Biochemist: The site on this DUF333 domain-containing protein from Chromatiaceae mixes a greasy loop and a tryptophan with glutamates and arginines. How does a small helical binder cover the nonpolar parts while accommodating the charges?

The target sequence is: MKRQTGRWSLAAAMTALAIAPITAQALGPMGVANPASVHCIEQGGTLDIRTRPDGGEYGVCVFEDNRQCEEWALLRGQCPNGGLKITGYDDAAQIYCAITGGQVEMATQTCRSPEGVSCPLEAYFSGRCPAPSMP

The starting 64-residue minibinder is: MEEIYERFEEPFKGMSEYDLKHMFETYRNNPEIMEKFLSGMSEEEREVYLELYREYFEEYYLNR

Structural biologist: We can follow it step by step, comparing each variant with the current lead, the best design so far. Every structure and every effect on binding here is computed, not measured.

Biochemist: We begin with Tyr18Leu, in the binder's second helix. What happens?

Structural biologist: Predicted affinity falls. Tyr18 lies against target Arg52, Glu57, Tyr58 and Glu70, and hydrogen-bonds to Glu70. Leucine keeps only Arg52, and the binder shifts. It probably lacks the reach and the polar tip that this patch suits.

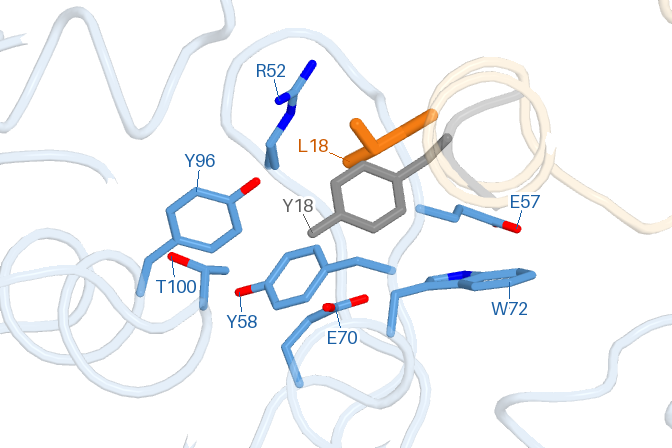
Tyr18Leu is shown with the old side chain in gray, the new one in orange, and target residues including Arg52, Glu57, Tyr58 and Glu70 in blue. The close-ups each come from a single predicted structure, whose polar contacts are dashed; the text counts only contacts that most of the models share.

Biochemist: What about Met23Trp/Glu45Trp, in helices 2 and 4?

Structural biologist: It comes out far behind in the prediction. Met23 rests on target Trp72 and Glu45 on target Ile19, but the variant cannot be placed reliably. The bulky indoles may crowd the interface, though either change could be responsible.

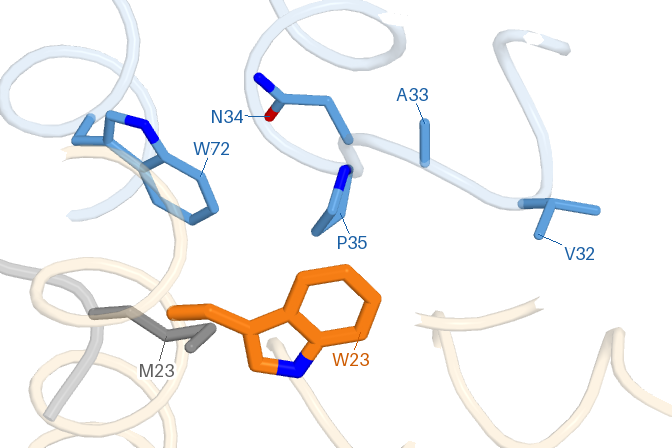
Met23Trp is shown with target Trp72 and Val32 through Pro35.

Biochemist: And Gly40Tyr/Tyr49Ile, in helices 3 and 4?

Structural biologist: That pair underperforms badly in silico, with no dependable binding arrangement. Gly40 has no regular partner, whereas Tyr49 touches target Ala33 and hydrogen-bonds to its backbone. Isoleucine's side chain cannot make that bond, but the new ring at 40 may also contribute.

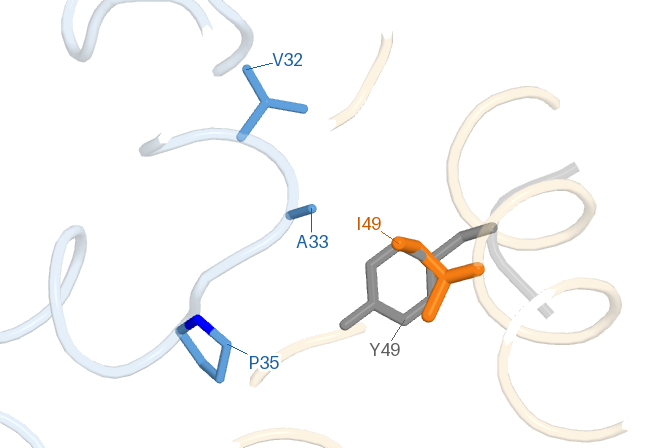
Tyr49Ile is overlaid on the earlier design's pose, beside target Val32, Ala33 and Pro35.

Biochemist: How does Glu9Ile/Ser16Tyr fare?

Structural biologist: Predicted affinity falls sharply, and the binder's placement becomes uncertain. Glu9, in helix 1, only grazes target Arg7. Ser16, in the following loop, hydrogen-bonds to the backbone of target Glu57. Tyrosine may be too large for such a close approach, although this step doesn't separate the changes.

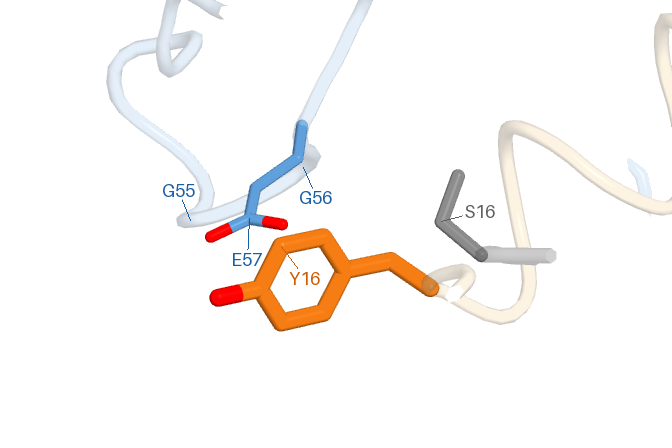
Ser16Tyr is overlaid on the earlier design's pose, beside target Gly55, Gly56 and Glu57.

Biochemist: What does His22Ile/Gly40Ile do?

Structural biologist: It lands far behind in the prediction, and no convincing complex emerges. The binder's His22, in helix 2, lies against target Trp72, where a flat ring may fit better than a branched chain. Added bulk at binder position 40 is another possible cause.

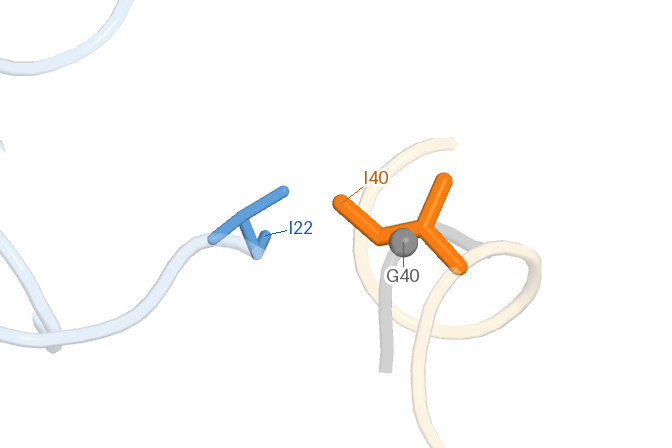
Gly40Ile is overlaid on the earlier design's pose, with the target's Ile22.

Biochemist: Suppose the only change is Phe8Leu, in helix 1?

Structural biologist: It underperforms in silico. Phe8 leans on target Val32, while the smaller leucine finds no lasting contact. The binder moves, and its Pro11 loses target Met30. The ring seems to help seat helix 1 in this design.

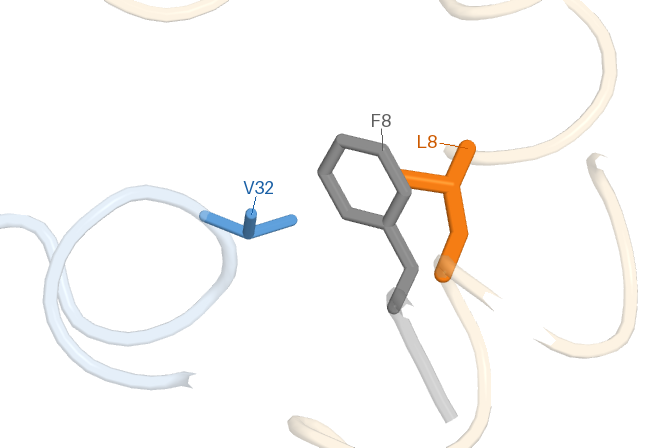
Phe8Leu is shown beside target Val32.

Biochemist: And Arg7Ala/Leu62Ala, in helices 1 and 4?

Structural biologist: This one comes out ahead in the prediction and becomes the current lead, so both alanines carry forward. Neither position touches the target consistently, before or after. The binder settles a little differently, but the contacts don't explain the gain.

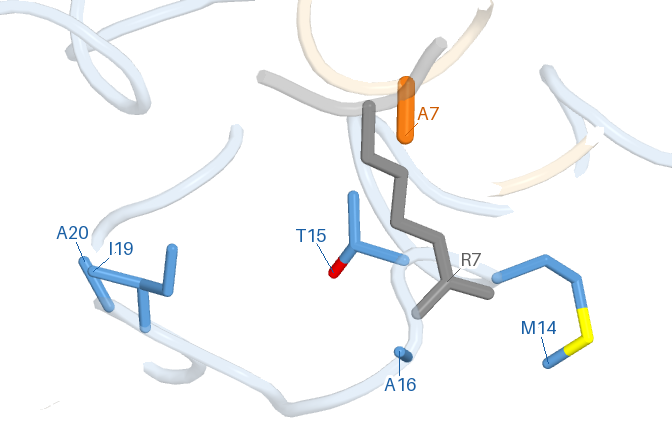
Arg7Ala is shown with target Met14, Thr15, Ala16, Ile19 and Ala20.

Biochemist: On that background, what comes of Asp19Ser in helix 2?

Structural biologist: A large fall in predicted affinity. Asp19 sits near the like charge of target Glu71, but it also hydrogen-bonds to target Trp72. Serine merely brushes target Glu57, Tyr58, Glu70 and Trp72. The binder slides, its loop gaining contacts around target Glu57 while helix 1 loses contacts with target Pro29, Val32 and Ala33.

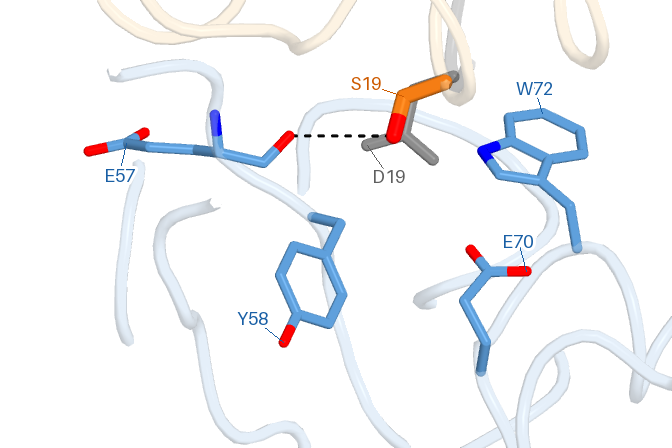
Asp19Ser is shown with the old binder overlaid on the new pose, near target Glu57, Tyr58, Glu70 and Trp72.

Biochemist: What about a nonpolar residue there, Asp19Leu?

Structural biologist: It too comes out far behind in the prediction, with no trustworthy placement. Leucine is close to aspartate in size, but its side chain cannot hydrogen-bond. Both replacements remove the charge, so I infer that the bond to target Trp72 outweighs any repulsion from Glu71.

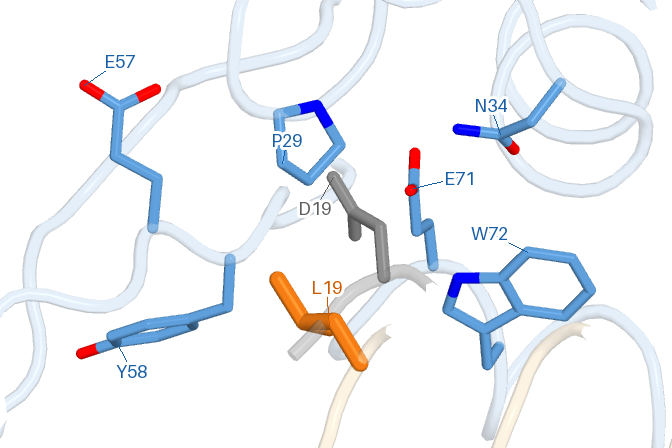
Asp19Leu is shown among target residues including Asn34, Glu71 and Trp72.

Biochemist: How does Tyr18Ser/His22Asn compare?

Structural biologist: It underperforms heavily in silico. Asn22 still meets target Trp72, but Ser18 loses the tyrosine's whole patch. As the binder shifts, its Met23 gains target Pro35, while its Phe8, Pro11 and Ser16 lose contacts. Given Tyr18Leu, I suspect the missing tyrosine, without excluding the asparagine.

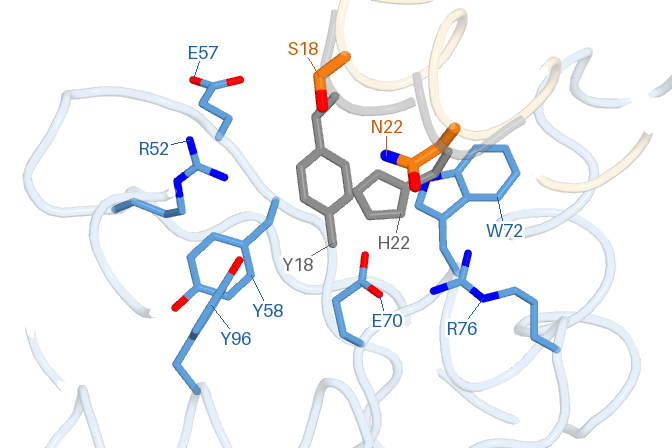
Tyr18Ser/His22Asn is shown with target residues including Arg52, Tyr58, Glu70 and Trp72.

Biochemist: What happens with Phe8Leu/Gly40Lys?

Structural biologist: Predicted affinity rises, and both changes enter the current lead. Lys40 forms a salt bridge with target Glu42, where glycine offers nothing. Leu8 gives up target Val32 and only skims Pro29 and Ala33, while binder Pro11 trades target Pro29 for Gly31. Since Phe8Leu alone comes out behind, the salt bridge is the likelier explanation, but that comparison uses an earlier background and Lys40 is never tested alone.

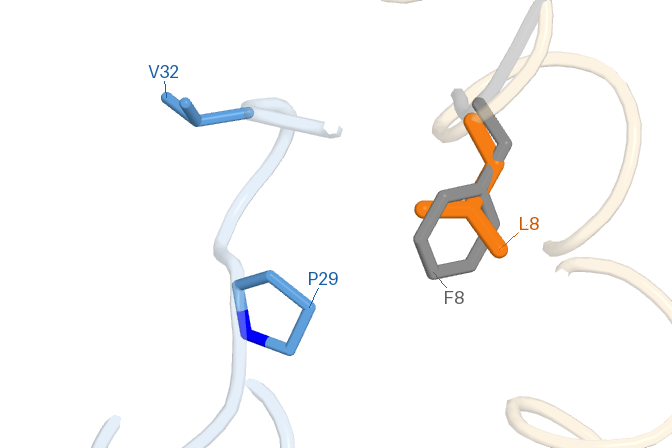
Phe8Leu is shown with target Pro29 and Val32.

Biochemist: And Tyr18Phe/Tyr49Leu?

Structural biologist: The prediction puts it far behind. The changes remove the hydroxyls available to bond with target Glu70 and the Ala33 backbone. The binder adopts a different pose, with Phe18 against target Asp90, Asp91, Ala92 and Ile95, and Leu49 without a stable partner. One or both hydroxyls may help specify where it docks.

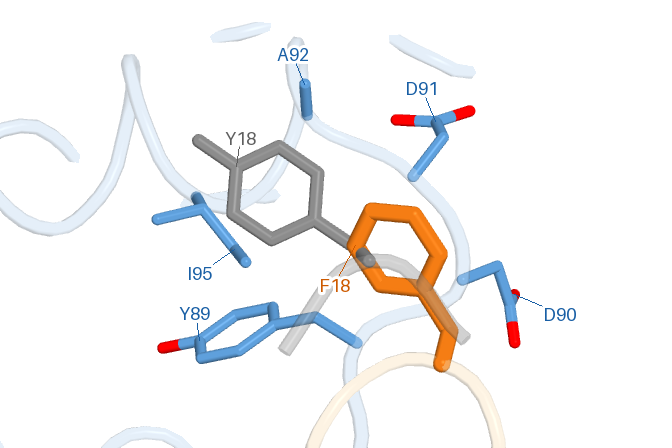
Tyr18Phe is shown with the old binder overlaid on the new pose, near target Tyr89, Asp90, Asp91, Ala92 and Ile95.

Biochemist: What does Thr26Tyr do in helix 2?

Structural biologist: Predicted affinity falls steeply. Thr26 nestles against target Arg76 and hydrogen-bonds to it, whereas the variant has no well-defined position on the target. Tyrosine also carries a hydroxyl, but much farther from the backbone, so it probably overshoots.

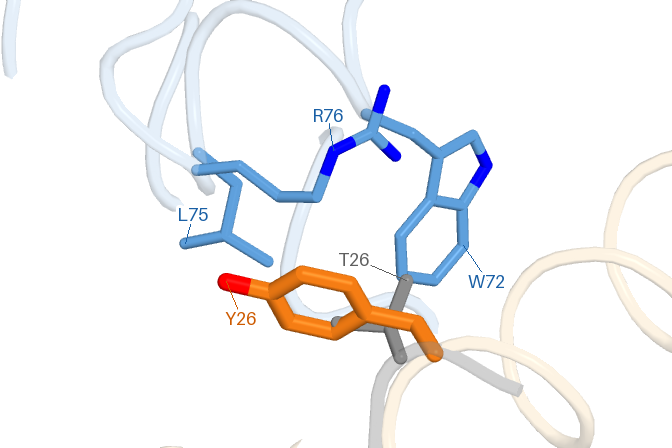
Thr26Tyr is shown with target Trp72, Leu75 and Arg76.

Biochemist: How about Pro11Asn/Ile33Val, in helices 1 and 3?

Structural biologist: It underperforms by a wide margin in silico. Pro11 covers target Gly31, Val32 and Ala33; asparagine keeps Ala33 and hydrogen-bonds to the Val32 backbone. The binder's Ile33 touches target Leu75 and Arg76, but the shorter valine reaches only Leu75. Lost packing at either position could matter, though these modest differences hardly explain so large a drop.

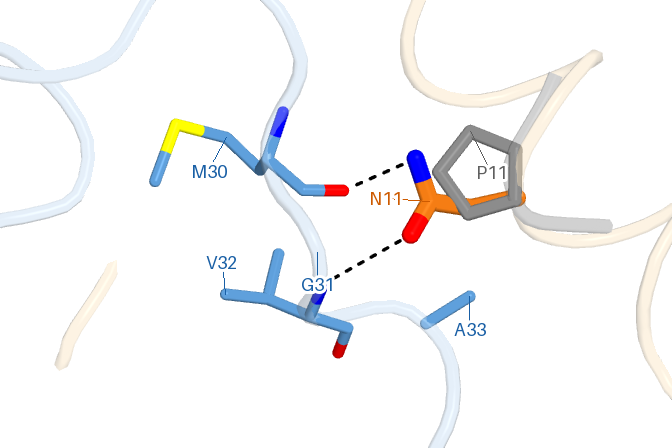
Pro11Asn is shown beside target Met30, Gly31, Val32 and Ala33.

Biochemist: Tyr18Arg puts a positive charge near target Glu70. What is the result?

Structural biologist: It falls far behind in the prediction. Arg18 does form a salt bridge with target Glu70, but it also approaches the positive target Arg52 and lacks the tyrosine's broad packing. The binder shifts, and its Pro11 loses target Gly31. A neutral, polar ring appears to suit this mixed-charge patch better.

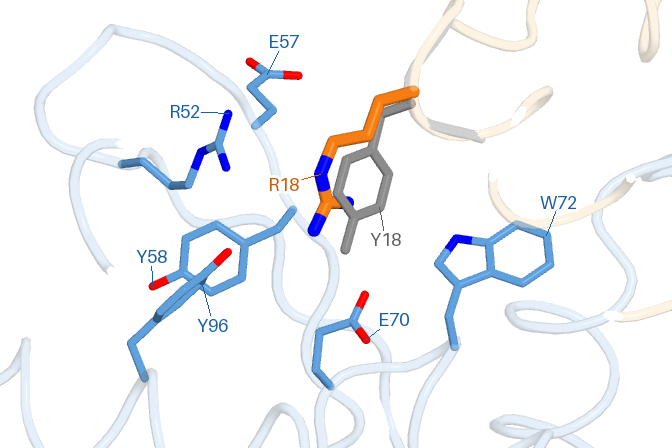
Tyr18Arg is shown with the old binder overlaid on the new pose, near target Arg52, Glu57, Tyr58 and Glu70.

Biochemist: And His22Asn/Tyr27Phe, both in helix 2?

Structural biologist: Predicted affinity falls. Asn22 keeps target Trp72 and adds a hydrogen bond to target Arg76, while Phe27 stays on target Pro35. Binder Asp19 and Met23 gain packing on Trp72 and Pro35 respectively, but binder Phe37 loses target Ala33. These contacts give no clear reason for the decline.

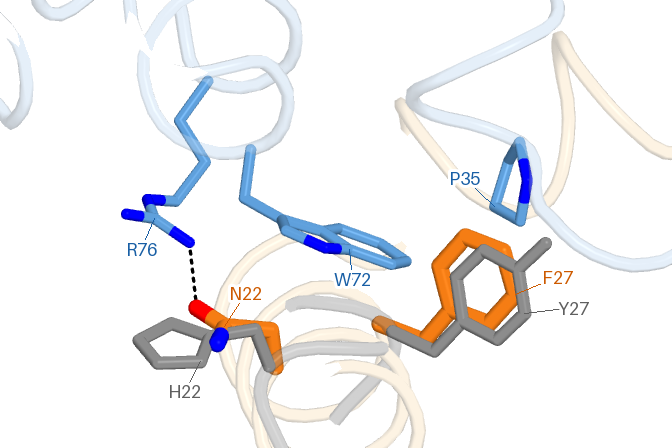
His22Asn/Tyr27Phe is shown with target Pro35, Trp72 and Arg76.

Biochemist: What about Pro11Ser by itself?

Structural biologist: It outperforms the current lead in silico and is kept. Ser11 stays against target Val32 and Ala33 and adds a hydrogen bond to the Ala33 backbone, while binder Leu8 takes over the contact with target Gly31. Proline cannot donate a hydrogen bond. Asparagine also bonds to this loop, in a variant that comes out far behind, so serine's advantage may lie in its small size and particular geometry.

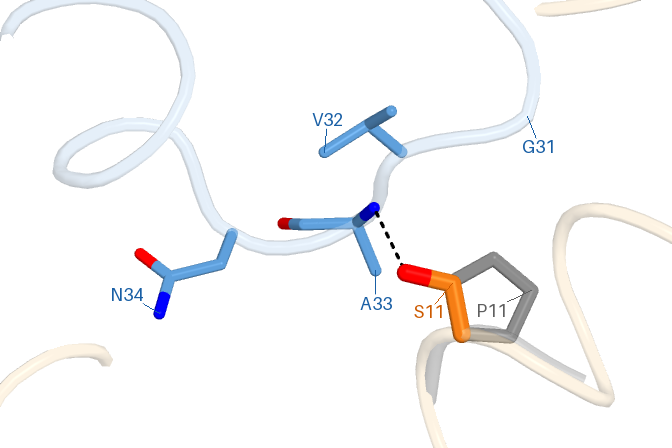
Pro11Ser is shown beside target Gly31, Val32, Ala33 and Asn34.

Biochemist: How does Tyr27Trp do?

Structural biologist: It comes out behind in the prediction. Tyr27 rests on target Pro35, but tryptophan holds no consistent contact. Binder Met34 picks up Pro35, and binder His22 gains a hydrogen bond to target Arg76 as Thr26 loses its packing there. The larger ring presumably fits less well against the proline.

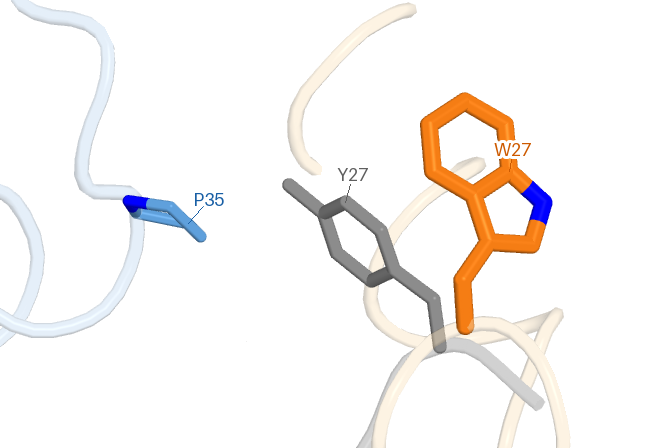
Tyr27Trp is shown with target Pro35.

Biochemist: Which design is best overall, then?

Structural biologist: The one carrying Arg7Ala/Phe8Leu/Pro11Ser/Gly40Lys/Leu62Ala. It comes out far ahead of the start in the prediction, with a confidently modelled interface.

Its sequence is: MEEIYEALEESFKGMSEYDLKHMFETYRNNPEIMEKFLSKMSEEEREVYLELYREYFEEYYANR

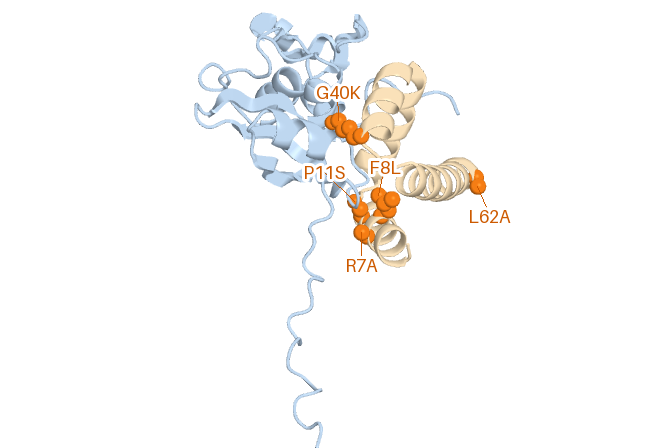
The whole final complex is shown with the target in pale blue, the binder in pale orange, and side chains that differ from the start as orange spheres.

Biochemist: So what does this target want from a binder?

Structural biologist: The predictions favor nonpolar cover combined with well-placed hydrogen bonds. Along the target's Gly31 to Pro35 stretch, binder Leu8, Phe12, Met15, Tyr27 and Phe37 supply the cover, while a small Ser11 and a long Tyr49 bond to the backbone of target Ala33. Around target Trp72, the favored binder residues are Asp19 as a hydrogen-bond acceptor and His22 and Met23 for packing.

Among the target's charges, they favor binder Tyr18 across target Arg52 and Glu70, and a compact Thr26 with a nonpolar Ile33 at target Arg76. A lysine at binder position 40 probably helps by pairing with target Glu42.

They disfavor replacing Tyr18 with leucine or arginine, removing Asp19 merely because a like charge is nearby, and enlarging Thr26 or Tyr27. Bulky hydrophobic residues at binder positions 16, 23, 40 and 45, and the loss of Tyr49, also look risky, though that evidence comes only from paired changes.